User: The target is large ribosomal subunit protein eL20 from Thermoprotei: MSEAAKVKVFVVEGRMLLSHDKFPEWHKFKVFVTALKEKDALEKVYSDLGSRHKLKRYHIKVQNVREASLDEVTDAHILSILGATRVK

The starting binder is a nanobody: EVQLVESGGGVVQPGRSLRLSCAASGFTISDYSMHWVRQAPGKGLEWIGNIRTSGNTNYNPSLKSLVTISRDDSTNTLYLQMNSLRAEDTAIYYCARVTALPGPGGIISHLEIYWGKGTLVTVSS

Folding the sequences together gives this model.
Amino acid sequence: MSEAAKVKVFVVEGRMLLSHDKFPEWHKFKVFVTALKEKDALEKVYSDLGSRHKLKRYHIKVQNVREASLDEVTDAHILSILGATRVK
Amino acid sequence: EVQLVESGGGVVQPGRSLRLSCAASGFTISDYSMHWVRQAPGKGLEWIGNIRTSGNTNYNPSLKSLVTISRDDSTNTLYLQMNSLRAEDTAIYYCARVTALPGPGGIISHLEIYWGKGTLVTVSS
């Protein structure tokens, strides 16, 4: 059998310009995304941020893209464990 | 059905050691990131650490010298070894199965978490 393509997790970091029509301010972003290659990861992040925040591509400045370990993903979401799924 | 059952809690004296167990059923623990979390009386949740599918562990830096997480794949059981216990270690201890899930567009957007019922550890002189 041929080797299956390896899906990876990438972390993409940068800044995005929010409230660009009124009180523009650059906000940091850090997004984890599954993709086969860096180019695919970048396109997914541009699409997600553009759709979620109604941004044009020039409102999104990518500063870093790299493969992320599963450990990084889990660590980045530890607060989610503490906040959203809190045992009462 | 996914179930996680912690055991080994109880009353212990300060300075002693204790090993907690988390028996898993309905899934294979080596296929998931498994975590320990605790909640002291009147406090929020405190993450203790995890063990991943690779066997690599990570710990809360404030607890790293006091705890060890391991698993036994043959018995599908997760362990938490705690040493030099103090009164502030009194808490309910939970194990959890955690998976980071991609949402639409492949964006990691949430965690799927299954919690155990918890086991109470009381460190009392």

Where do they meet?

Advisor: The modelled site spans strands and helices. With each chain numbered sequentially, rather than by an antibody scheme, the binder's CDR3 pairs its backbone with target strand residues F32 and T34. Other CDR3 residues, CDR2 and the framework lie against the target's helical stretch from D71 to L82. All structures and outcomes here are computed predictions, not measurements.

User: The first round is A100->P in CDR3, where the alanine rests on target V73. Does the variant gain or lose affinity?

Advisor: It gains predicted affinity and becomes the baseline, the design that further substitutions build on. P100 keeps target V73 and adds L70, although binder V98 loses target I81. The ring probably covers this hydrophobic patch better and may stiffen the loop.

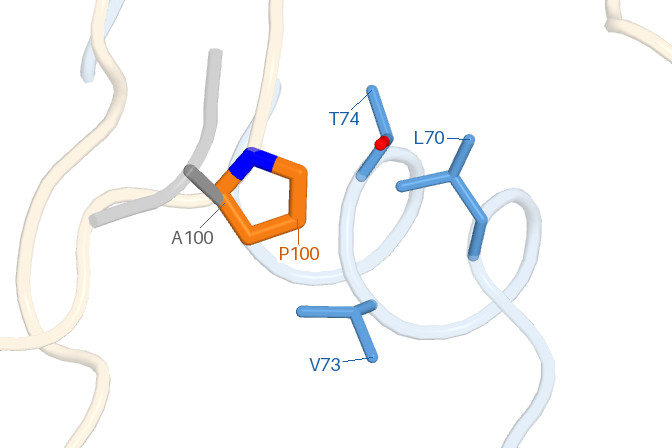
A100->P beside target L70, V73 and T74, with the old side chain gray, the new one orange and target residues blue. Here and below, any dashes link polar atoms that lie close in one sampled model; the text goes by what most predictions agree on, which may be fewer bonds.

User: Next is D31->I/R52->Y/P100->Q. In CDR1, D31 grazes target L70; in CDR2, R52 lies against target D71 and forms a salt bridge with D75; P100 covers target L70 and V73. Is binding increased, decreased or unchanged?

Advisor: Greatly decreased in the prediction, with no reliable placement of the binder, so the baseline stays. Losing the salt bridge or putting a polar amide on a hydrophobic patch could be responsible, but the effects cannot be separated.

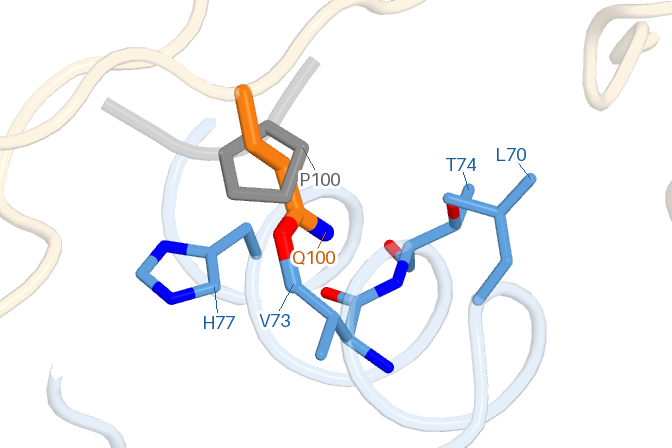
P100->Q beside target L70, V73, T74 and H77.

User: Consider T53->I/P102->I/G105->Q. T53 in CDR2 hydrogen-bonds to target D71. In CDR3, P102 rests on target T34, and G105 brushes target V33 and K44. Should this variant keep, gain or lose binding?

Advisor: It is expected to gain binding, and all three substitutions carry forward. I53 gives up the side-chain hydrogen bond, retains the backbone one and packs against target L70 and D71. I102 and Q105 touch what their predecessors did, while binder I108 loses a contact with target V73. The added hydrophobic packing at position 53 may help, though no substitution is isolated.

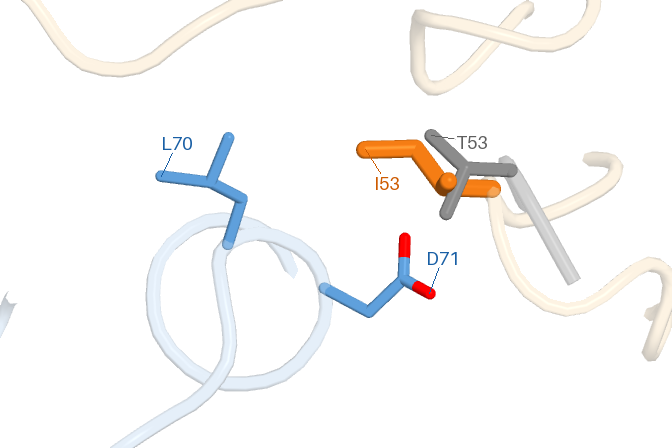
T53->I beside target L70 and D71.

User: Binder I102 now sits against target T34. What does I102->D do to affinity?

Advisor: It reduces predicted affinity, so I102 stays. Aspartate hardly reaches target T34, and binder P100 loses target L70, although binder I108 regains target V73. Proline and isoleucine both pack here, suggesting that a nonpolar side chain suits the threonine's methyl group better than a carboxylate does.

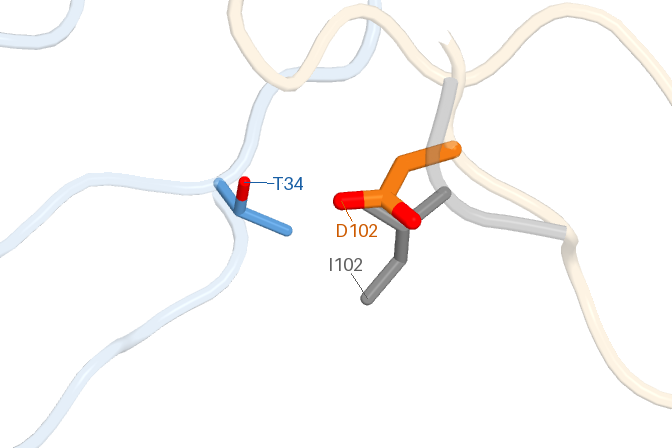
I102->D beside target T34.

User: S33 in CDR1 contacts target T74. Predict the consequence of S33->H for engagement.

Advisor: Much weaker engagement is predicted, and serine is kept. No dependable complex emerges, but the imidazole ring may be too large for the space beside target T74.

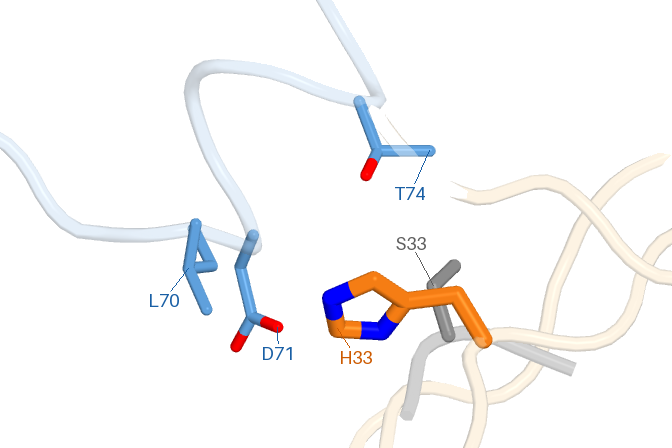
S33->H beside target L70, D71 and T74.

User: In CDR2, N50 skims target D75, while R52 contacts target D71 and pairs with the charge of D75. I113 in CDR3 leans on target I81. Does N50->R/R52->T/I113->V gain or lose affinity?

Advisor: It loses a great deal of predicted affinity and has no trustworthy binding mode. The baseline stands. An arginine at binder position 50 may be unable to replace the salt bridge from 52, though crowding or the shorter valine could also contribute.

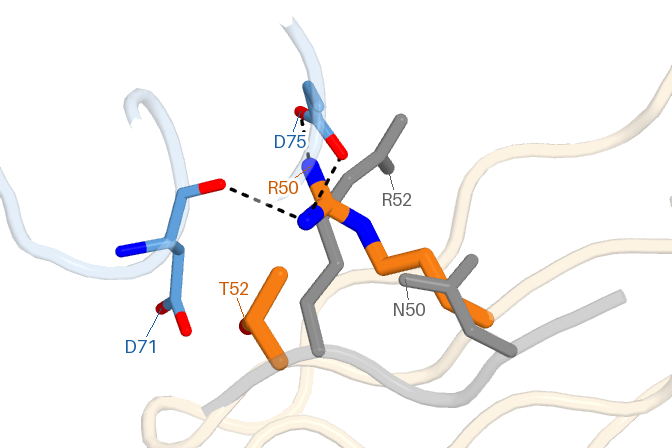
N50->R/R52->T beside target D71 and D75.

User: H35 in CDR1 touches target I81. In CDR3, G106 makes backbone hydrogen bonds with target T34, and I107 lies across target V31, V33 and D48. Classify the effect of H35->V/G106->Y/I107->N on binding.

Advisor: Sharply decreased, as computed, and the variant is dropped. Its position on the target is uncertain. Tyrosine might obstruct the backbone pairing, asparagine is a poor partner for valines, and the shorter residue at 35 might miss target I81. Any of these could matter.

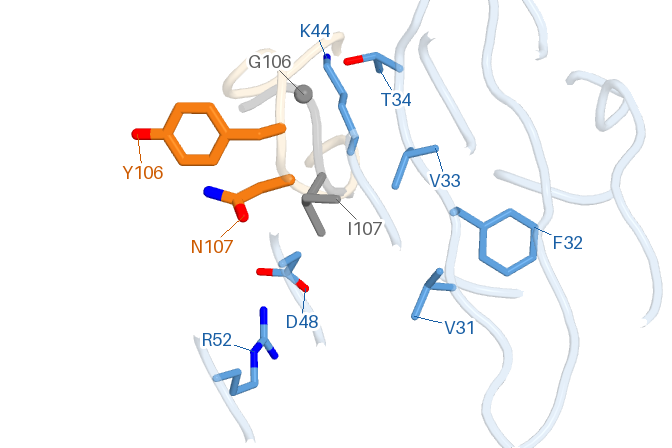
G106->Y/I107->N beside target V31 through T34, K44 and D48.

User: S109 in CDR3 makes only glancing contact with target H77. Is S109->Y expected to keep, gain or lose binding?

Advisor: It is expected to gain binding and becomes the baseline. Y109 packs against target V31, D48 and R52, and hydrogen-bonds to that aspartate and arginine. Binder I107 also picks up target K44, while binder I108 loses target V9. Tyrosine seems to span a gap that serine cannot, supplying both a packing surface and a polar tip.

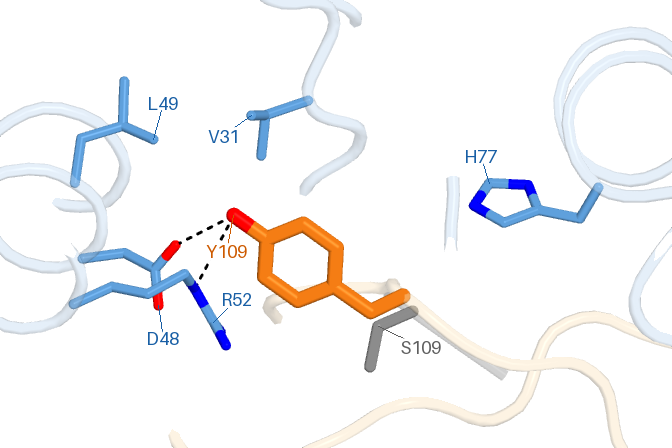
S109->Y beside target V31, D48, L49, R52 and H77.

User: Binder P100 sits on target L70 and V73. What does P100->Y do to affinity?

Advisor: It reduces predicted affinity severely, leaving no credible docked arrangement. Proline stays. Since it also outperforms alanine, this spot probably rewards a compact ring but lacks room for an aromatic one, and the loop may need proline's rigidity.

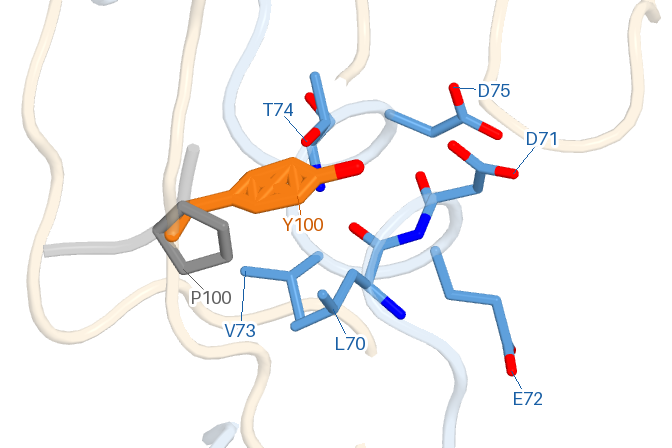
P100->Y laid onto the earlier design's pose, beside target L70 through D75.

User: Binder G106 pairs with target T34 through its backbone. Predict how G106->S affects engagement.

Advisor: Modelled engagement is much weaker, so glycine remains. Serine preserves the backbone bonds and adds packing and a hydrogen bond with target K44. Binder I108 recovers target V9, but binder I107 loses target V31 and K44. Even a small side chain may displace that neighboring isoleucine, although the contacts do not fully explain so large a drop.

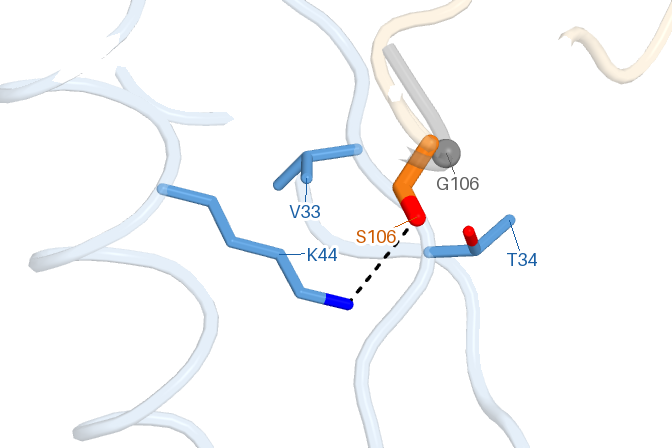
G106->S beside target V33, T34 and K44.

User: Binder R52 lies against target D71 and D75, forming a salt bridge with the latter. Does R52->K gain or lose affinity?

Advisor: It loses predicted affinity, and arginine is retained. Lysine keeps the salt bridge and the contact with target D71, but no longer packs against D75. Arginine's broad, flat guanidinium group apparently offers a fit that charge alone does not.

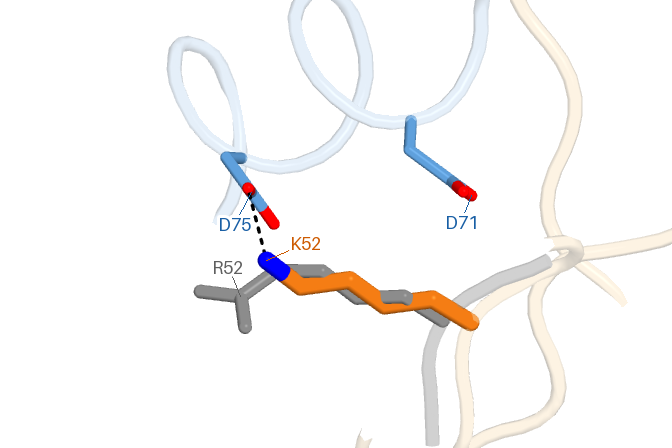
R52->K beside target D71 and D75.

User: Binder I107 contacts target V31, V33, K44 and D48. Is binding increased, decreased or unchanged by I107->R?

Advisor: Predicted binding is greatly decreased, with no well-defined complex, so isoleucine stays. Arginine could in principle pair with target D48, but it would probably bring a long, charged side chain against the valines and near the positive K44.

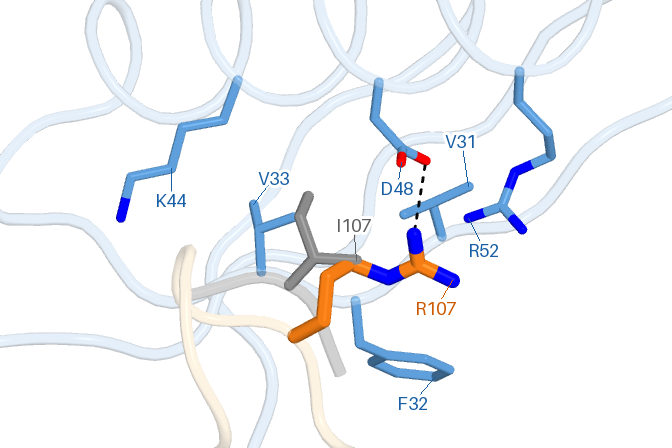
I107->R beside target V31, V33, K44 and D48.

User: Take P100->F/I107->N/L111->T, all in CDR3. P100 meets target L70 and V73; I107 meets target V31, V33, K44 and D48; L111 meets target H77 and I81. Should it keep, gain or lose binding?

Advisor: It is expected to lose binding heavily and cannot be placed reliably. The baseline is unchanged. Phenylalanine may crowd position 100, as suspected for tyrosine, while the other substitutions make hydrophobic contact residues polar. Their separate costs are unknown.

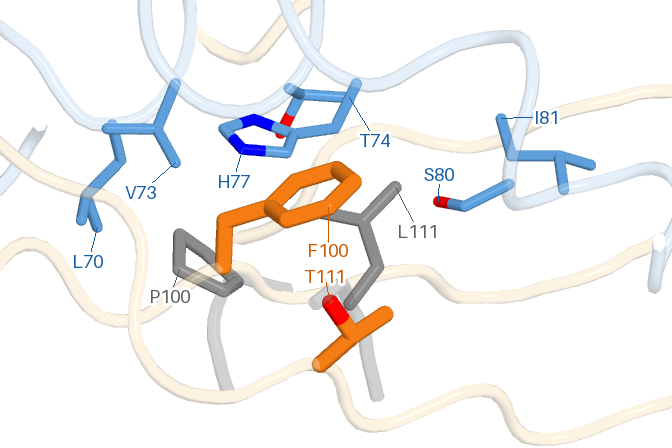
P100->F/L111->T laid onto the earlier design's pose, beside target L70, V73, H77 and I81.

User: Binder I53 contacts target L70 and D71, Q105 lightly touches target V33 and K44, and I108 both packs and pairs backbones with target F32. What does I53->R/Q105->K/I108->H do to affinity?

Advisor: It reduces computed affinity steeply and is not carried forward. The binding geometry is unresolved. Replacing the isoleucines with charged or polar residues plausibly weakens packing on target L70 and F32, but no single substitution can be blamed.

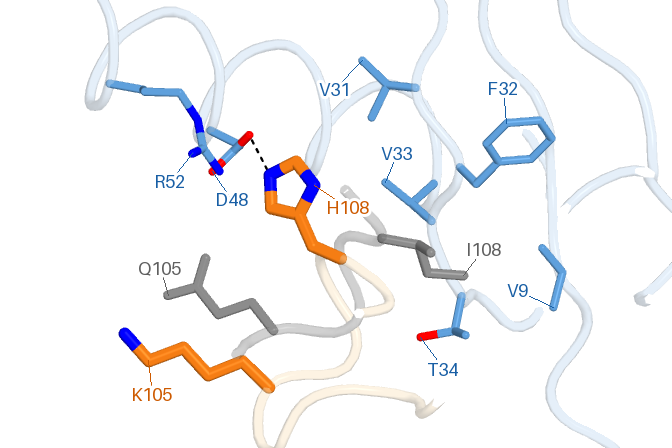
Q105->K/I108->H beside target V9 and V31 through T34.

User: Binder L111 nestles against target H77 and I81. Predict the consequence of L111->F for engagement.

Advisor: Far weaker engagement is predicted, without a convincing pose, so leucine remains. Both side chains are hydrophobic, which points to shape: a larger, rigid ring may not fit against this helix.

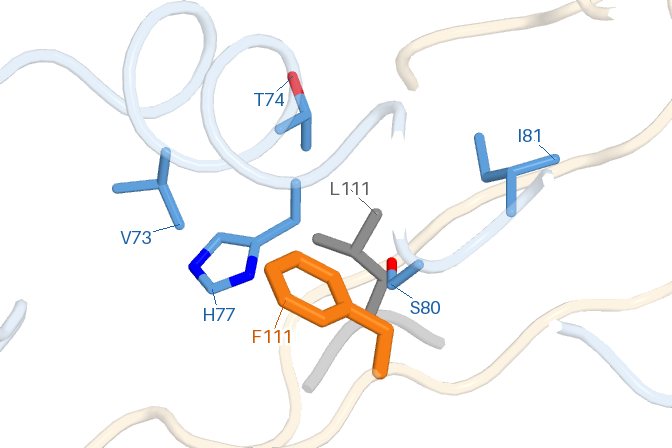
L111->F beside target H77, S80 and I81.

User: Binder Y109 lies against target V31, D48 and R52, hydrogen-bonding to the charged pair. Does Y109->F gain or lose affinity?

Advisor: It loses predicted affinity by a wide margin, and tyrosine is kept. The complex is too uncertain to read contacts from. Because only the hydroxyl is removed, its hydrogen bonds are probably central to tyrosine's benefit.

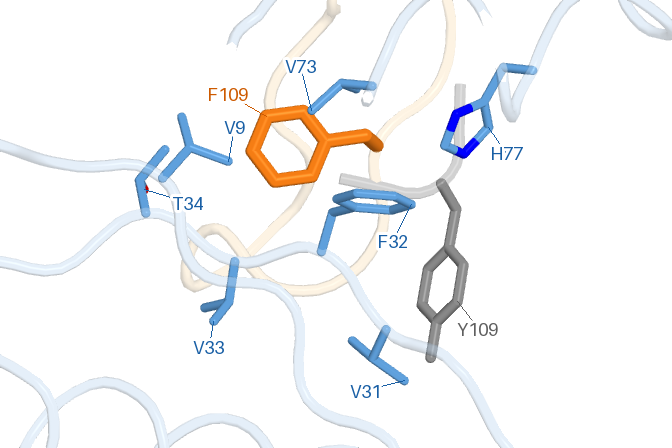
Y109->F with target V31, F32, V33 and H77.

User: Which design is best overall, and what does this target want from a binder?

Advisor: The best carries T53->I/A100->P/P102->I/G105->Q/S109->Y: EVQLVESGGGVVQPGRSLRLSCAASGFTISDYSMHWVRQAPGKGLEWIGNIRISGNTNYNPSLKSLVTISRDDSTNTLYLQMNSLRAEDTAIYYCARVTPLIGPQGIIYHLEIYWGKGTLVTVSS

It is predicted to bind far better than the starting nanobody, with moderate confidence in the modelled interface.

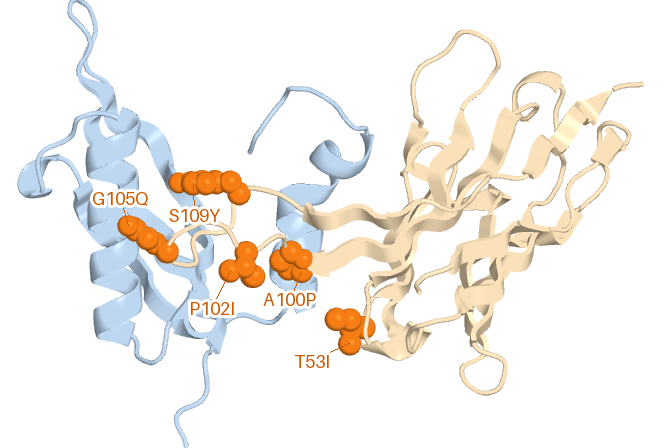
The whole final complex, with the target pale blue, the binder pale orange and side chains that differ from the start as orange spheres.

Along the target's strand, the predictions favor backbone pairing through binder G106 and I108, with glycine at 106 and a hydrophobic residue at 107 over target V31 and V33. They also favor a nonpolar residue at binder 102 and tyrosine at 109, its hydroxyl reaching target D48 and R52.

Along the helical stretch, they favor proline at binder 100 against target L70 and V73, arginine at 52 against target D75, a small residue at 33, and leucine at 111. Binder I53 adds packing, though its individual benefit is untested. Binder H35, L45, W47, I113 and W115 cover the hydrophobic patch of target I78, I81 and L82, but none is varied alone.

The predictions argue against bulky rings at binder 33, 100 and 111, aspartate at 102 and arginine at 107. They also disfavor the seemingly mild R52->K, G106->S and Y109->F, suggesting that this site depends on exact shape and hydrogen bonding as well as on general side-chain character.